Antibody mutations at the surface of a DUF424 domain-containing protein

The surface this antibody Fv covers on its target, a DUF424 domain-containing protein, is built mostly from strands, with loops and short stretches of helix alongside. It mixes aromatic and aliphatic side chains with polar and charged ones. Nothing here was measured: every structure and outcome comes from computational prediction.

Target sequence: MQFACKIYKGEEILLAVCDKDLLGKKLKYNNFIFEIKESFYFDKFVDENEIKSLLKEATIINLVGNNIAKLAEKLKYIQKKDIIIIEGIAHVQIYKI

Starting antibody: VH: QVQLVQSGAEVKKPGASVKVSCKASGYTFTPPEISWVRQAPGQGLEWMGVIFFDGFTKYAQKLQGRVTMTTDTSTSTAYMELRSLRSDDTAVYYCARIRYPGLDVWGQGTTVTVSS VL: DIQMTQSPSSLSASVGDRVTITCRASEDISSRLSWYQQKPGKAPKLLIYAAEELHTGVPSRFSGSGSGTDFTLTISSLQPEDFATYYCQQSYNTWTFGQGTKLEIK

Residues are numbered sequentially along each chain, not by an antibody scheme. Antibody residues carry the label VH or VL, and unlabelled residues belong to the target. Each round mutates the parent, meaning the best design so far, and is compared with it.

Round 1. What happens with VH D54->G/F56->Y, both in CDR-H2?

Result: The variant ranks far worse, and the starting design remains the parent. There, VH D54 hydrogen-bonds to Y41, N62 and H91 and lies against F34 and F40, while VH F56 nestles among Y29, F34, I84, I86 and H91. The variant cannot be placed reliably on the target. Glycine has no side chain to make those hydrogen bonds, but this round alone cannot separate the two mutations.

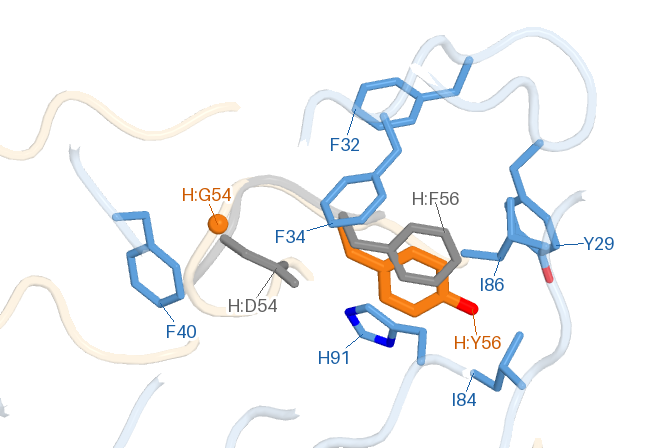
VH D54->G/F56->Y laid onto the parent's pose near F34, F40 and H91, with old side chains gray, new ones orange and target residues blue. These views use one predicted model apiece and draw its polar contacts as dashes; the discussion ignores those that don't recur across predictions.

Round 2. How does VH R99->F/VL Y92->I fare?

Result: It is a poorer predicted binder and is dropped. In the parent, VH R99 in CDR-H3 forms a salt bridge with E12, and VL Y92 in CDR-L3 rests on K81. The variant's position is uncertain. Phenylalanine cannot pair with a carboxylate, which may explain the decline, though the VL mutation could contribute.

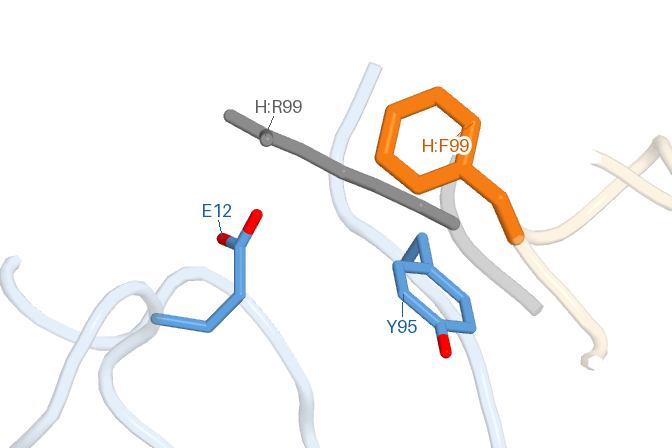
VH R99->F with E12 and Y95.

Round 3. What does VH F56->Y do on its own?

Result: Predicted binding is essentially unchanged, and the parent stays. The tyrosine still meets Y29, I84 and H91, though no longer F34 or I86. The added hydroxyl seems tolerable here, which points to the loss of VH D54 as the main problem in round 1.

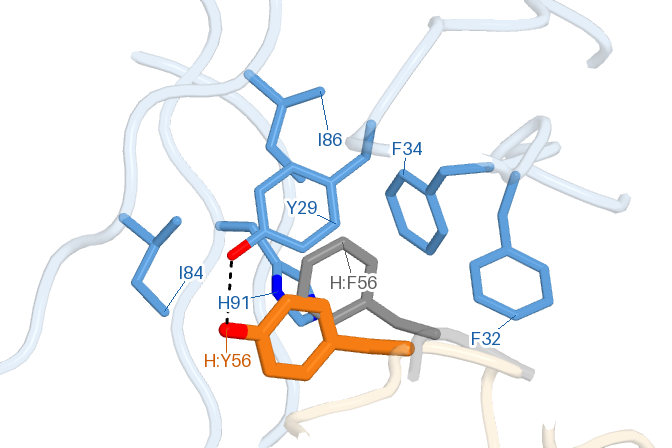
VH F56->Y among Y29, F34, I84, I86 and H91.

Round 4. How does VH T57->S/VL S30->Q compare with the parent?

Result: The two rank about level, so neither mutation is kept. Serine at VH 57, in CDR-H2, only grazes Y29 and F32, as threonine does. VL S30 in CDR-L1 has no lasting contact, and the longer glutamine just brushes K81. These polar swaps at the rim probably have little to gain or lose.

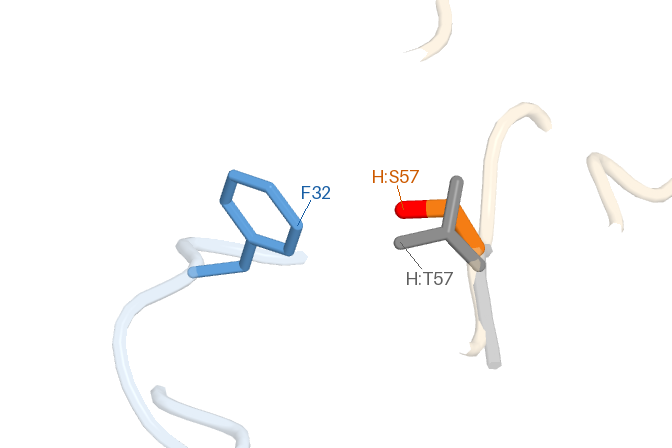
VH T57->S beside F32.

Round 5. What follows from VH D54->V/VL S30->E?

Result: The modelled interface deteriorates sharply, and the pair is discarded. No dependable binding position emerges. Valine is close to aspartate in size but cannot hydrogen-bond to Y41, N62 or H91. Since VL S30 makes no stable contact, the VH mutation is the likelier cause, although the new VL charge is not tested alone.

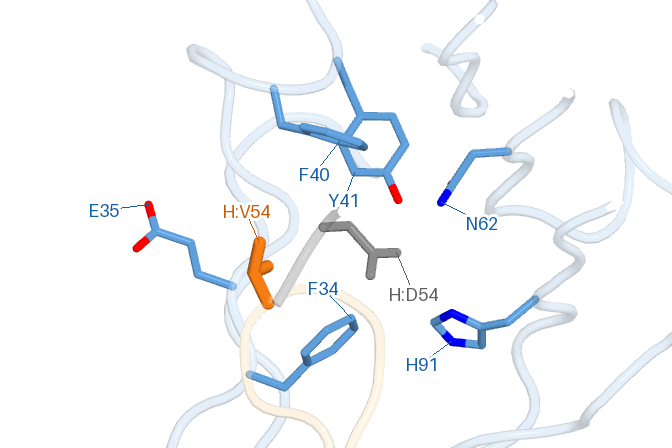
VH D54->V with F34, F40, Y41, N62 and H91.

Round 6. Where does VH F53->Y/VL R32->T rank?

Result: It ranks lower, leaving the parent in place. VH F53 in CDR-H2 sits against L14, F40 and I60, and VL R32 in CDR-L1 pairs with D82. The variant's contacts cannot be assigned with confidence. A hydroxyl may suit that greasy patch poorly, and threonine lacks arginine's reach and charge, so either mutation could be responsible.

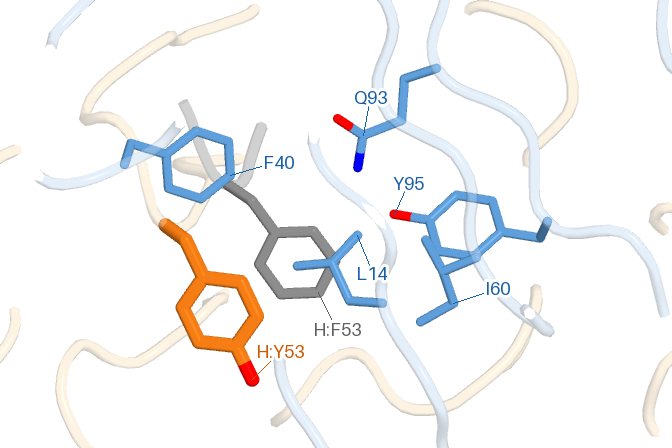
VH F53->Y near L14, F40 and I60.

Round 7. What is the effect of VL Y92->D?

Result: Predicted binding is improved, and this variant becomes the parent. Tyrosine simply lies against K81, whereas aspartate forms a salt bridge with it. An exposed lysine plausibly gains more from an opposite charge than from a ring. The gain comes even though the positive VL R32 now sits close to K81 as well.

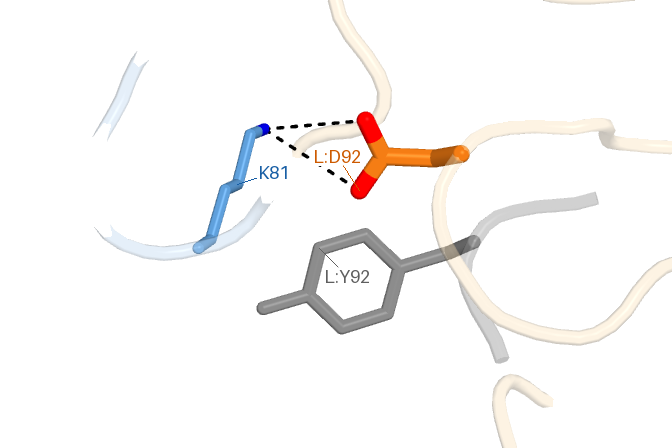
VL Y92->D next to K81.

Round 8. How does the design respond to VH R99->I/VL R32->H?

Result: It ranks much lower and is set aside. The parent's arginines form salt bridges, VH R99 with E12 and VL R32 with D82, and the variant has no trustworthy placement. Isoleucine is uncharged, and histidine is shorter than arginine and mostly neutral. Both ion pairs are probably lost, but their separate costs are unknown.

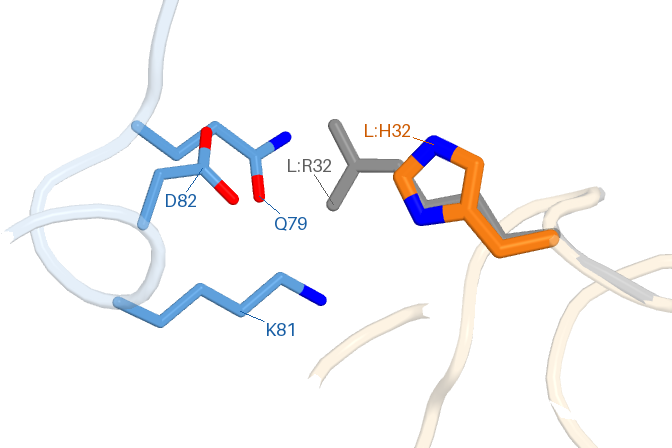
VL R32->H laid onto the parent's pose near Q79, K81 and D82.

Round 9. What comes of VH F56->W/Y100->D?

Result: This is a far poorer predicted binder, so the parent stands. VH F56 occupies the hydrophobic site by I84 and I86, and VH Y100 in CDR-H3 leans on I97. How the variant would sit is unresolved. Tryptophan may be too bulky, and aspartate is a poor partner for isoleucine, but the two effects cannot be told apart.

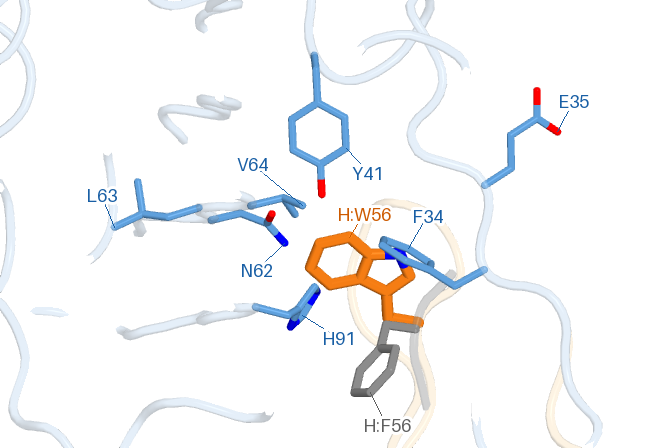
VH F56->W laid onto the parent's pose near F34, Y41, N62 and H91.

Round 10. What about VH F56->L?

Result: Predicted binding is greatly reduced, and phenylalanine stays. With leucine, the model finds no convincing arrangement to replace the contacts with Y29, F34, I84, I86 and H91. Since tyrosine is tolerated, hydrophobicity alone seems insufficient. The site probably needs the length and flat face of an aromatic ring.

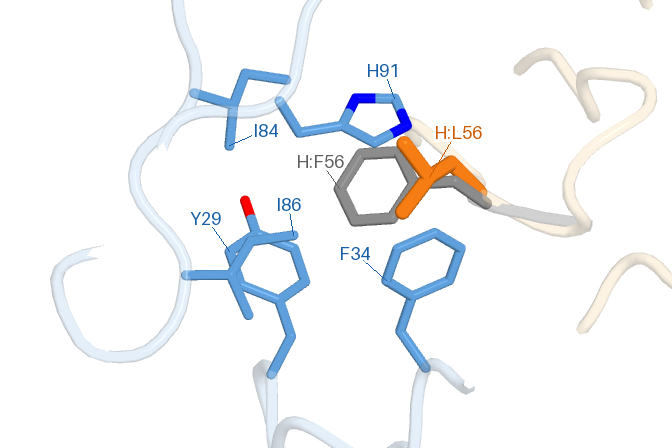
VH F56->L laid onto the parent's pose among Y29, F34, I84, I86 and H91.

Round 11. How does VH E33->R/VL R32->K perform?

Result: It ranks far worse and is not carried forward. VH E33 in CDR-H1 hydrogen-bonds to Q93 and Y95, while arginine merely rests on Y95. VH I98 also loses contact with Y95, and VH Y100 with I97. Lysine at VL 32 keeps both the D82 salt bridge and the closeness to K81. The contacts therefore suggest the VH charge reversal as the main cause, without isolating it.

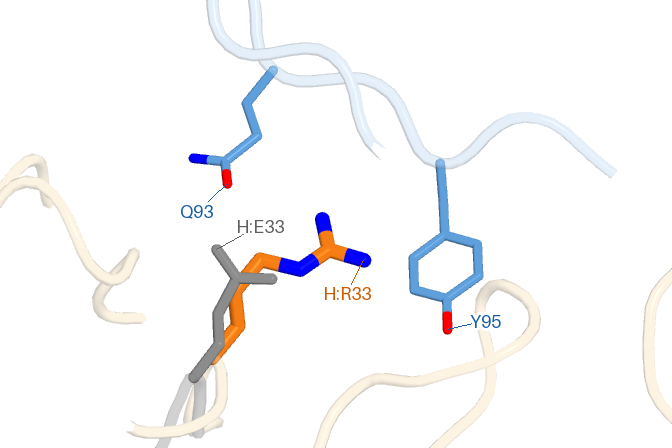
VH E33->R with Q93 and Y95.

Round 12. What happens with VL I29->R/R32->N, both in CDR-L1?

Result: The modelled interface deteriorates, and the parent is retained. VL I29 only skims K81, and its replacement finds no lasting partner. Asparagine at VL 32 avoids the like charge of K81 but gives up the D82 salt bridge, and VH K58 comes away from I84. The loop seems to lose its hold without gaining another.

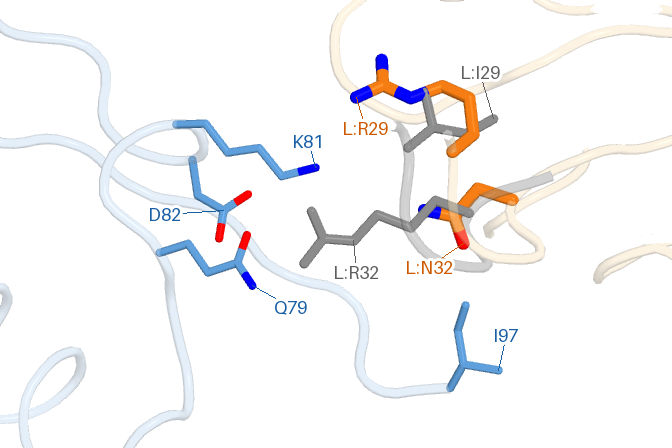
VL I29->R/R32->N near Q79, K81, D82 and I97.

Round 13. And VL R32->N alone?

Result: It ranks far below the parent and is rejected. The complex can no longer be modelled with confidence. This isolates VL R32 as important, probably because a short, neutral side chain cannot reach and pair with D82. The contacts do not explain why the same mutation costs less alongside VL I29->R.

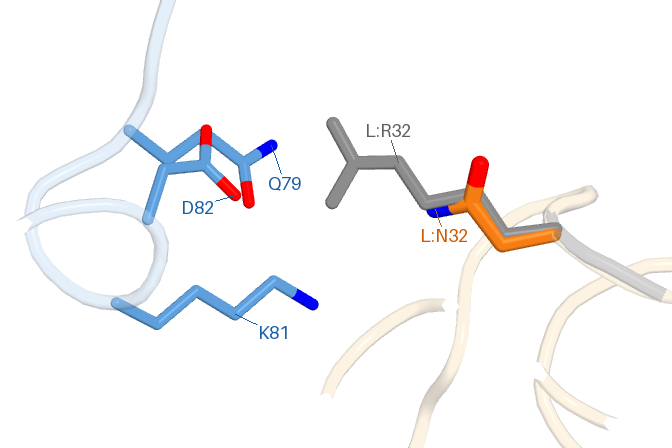
VL R32->N laid onto the parent's pose near Q79, K81 and D82.

Round 14. What does VH F56->D do?

Result: Predicted binding is sharply reduced, so the parent holds. The variant settles into no clear position. Aspartate would put a small, charged group where the ring meets Y29, F34, I84 and I86. It likely leaves space unfilled and pays a price for shedding water.

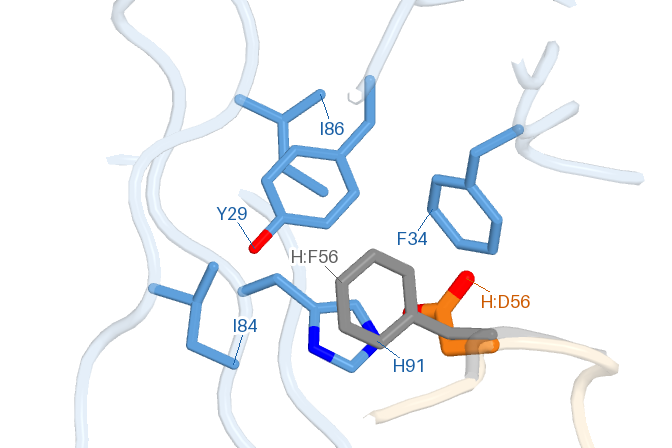
VH F56->D laid onto the parent's pose among Y29, F34, I84, I86 and H91.

Round 15. How does VH R99->N/Y100->I fare in CDR-H3?

Result: The variant is a much poorer predicted binder and is left behind. The parent pairs VH R99 with E12 and rests VH Y100 on I97, but the variant's placement is unreliable. Every replacement of VH R99 so far removes its charge and ranks lower. That suggests the salt bridge matters, though each comes with a second mutation.

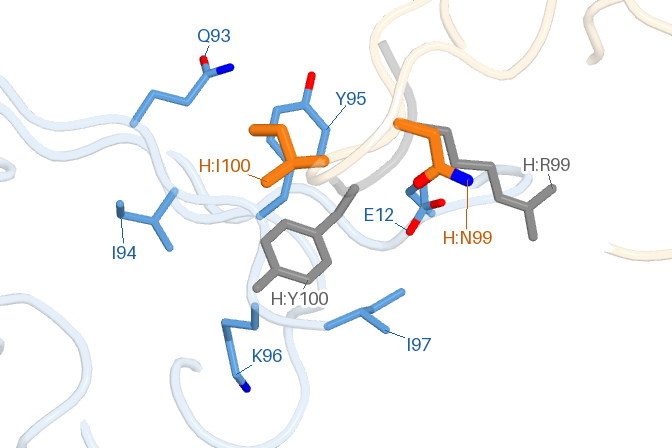
VH R99->N/Y100->I laid onto the parent's pose near E12, Y95 and I97.

Round 16. What is the effect of VH D54->E?

Result: The modelled interface deteriorates greatly, and aspartate stays. Glutamate keeps the charge and adds only a methylene group, yet gives no credible complex. VH D54 lies against F34, F40 and Y41 while hydrogen-bonding to Y41, N62 and H91. Together with the glycine and valine variants, this suggests the site needs a carboxylate at just that reach.

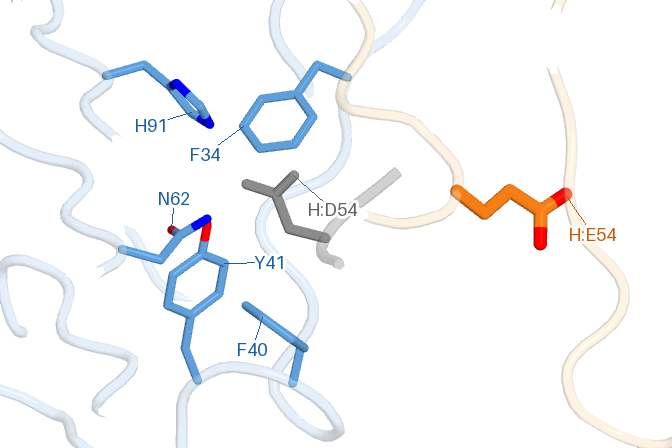
VH D54->E laid onto the parent's pose among F34, F40, Y41, N62 and H91.

Round 17. Where does VH F53->L/T57->P rank?

Result: It ranks far higher and becomes the parent. Leucine keeps the contact with F40 but lets go of L14 and I60. Proline packs against F32, whereas threonine only grazes Y29. Elsewhere, VH R99 gains contact with E11, and VL R32 leaves K81 to lie on I97 and hydrogen-bond to the Y95 backbone. VH K58 loses I84, and VH Y100 loses I97.

A smaller side chain and a stiffer CDR-H2 may let the whole antibody seat itself better. Neither mutation is tested alone, so the credit belongs to the pair.

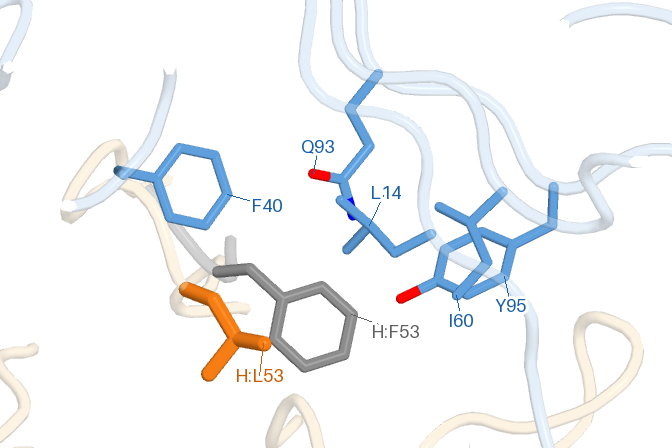
VH F53->L near L14, F40 and I60.

Round 18. What follows from VH I98->V in CDR-H3?

Result: It ranks worse, and isoleucine is kept. Valine still touches Y95, while VH D54 no longer packs against Y41. The missing methyl group may loosen the fit, but the contacts do not fully explain the decline.

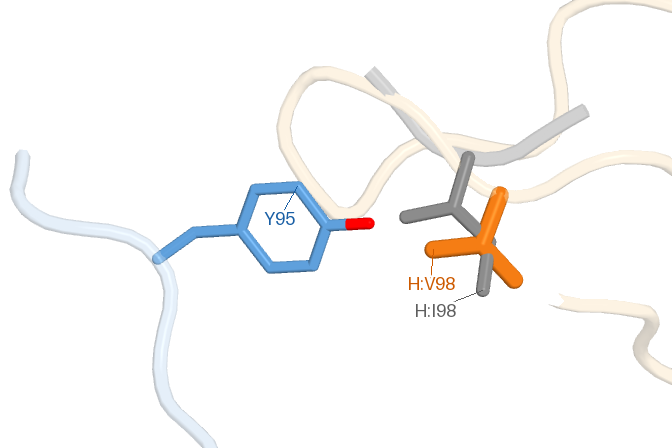
VH I98->V beside Y95.

The best design overall comes from round 17 and carries VH F53->L/T57->P together with VL Y92->D. It ranks far better than the start, and its interface is predicted with confidence.

Final antibody: VH: QVQLVQSGAEVKKPGASVKVSCKASGYTFTPPEISWVRQAPGQGLEWMGVIFLDGFPKYAQKLQGRVTMTTDTSTSTAYMELRSLRSDDTAVYYCARIRYPGLDVWGQGTTVTVSS VL: DIQMTQSPSSLSASVGDRVTITCRASEDISSRLSWYQQKPGKAPKLLIYAAEELHTGVPSRFSGSGSGTDFTLTISSLQPEDFATYYCQQSDNTWTFGQGTKLEIK

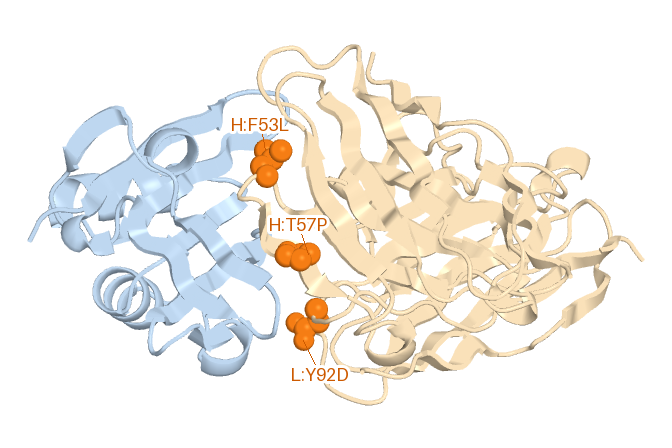
The whole final complex, with the target pale blue, the antibody pale orange and the side chains that differ from the start as orange spheres.

For this target, the predictions favor an interface anchored by CDR-H2. VH 54 needs aspartate to meet Y41, N62 and H91. VH 56 needs a phenylalanine-sized aromatic ring for the site around Y29, F34, I84 and I86, with tyrosine tolerated. Leucine at VH 53 and proline at VH 57 are favored together, against F40 and F32. Around Y95, the predictions favor glutamate at VH 33, which also hydrogen-bonds to Q93, and isoleucine at VH 98.

At the edges, they favor complementary charges: arginines at VH 97 and VH 99 facing E11 and E12, and aspartate at VL 92 facing K81. The evidence for VL 92 is direct, while VH 97 is never varied and VH 33 and VH 99 change only in pairs. Arginine is also favored at VL 32, where its long side chain reaches D82 in earlier parents and I97 and the Y95 backbone in the final design.

The predictions argue against lengthening or neutralizing VH D54, putting a non-aromatic residue at VH 56, trimming VH I98 or making VL 32 short and neutral. Less firmly, they also discourage reversing the charge at VH 33 or removing it at VH 99.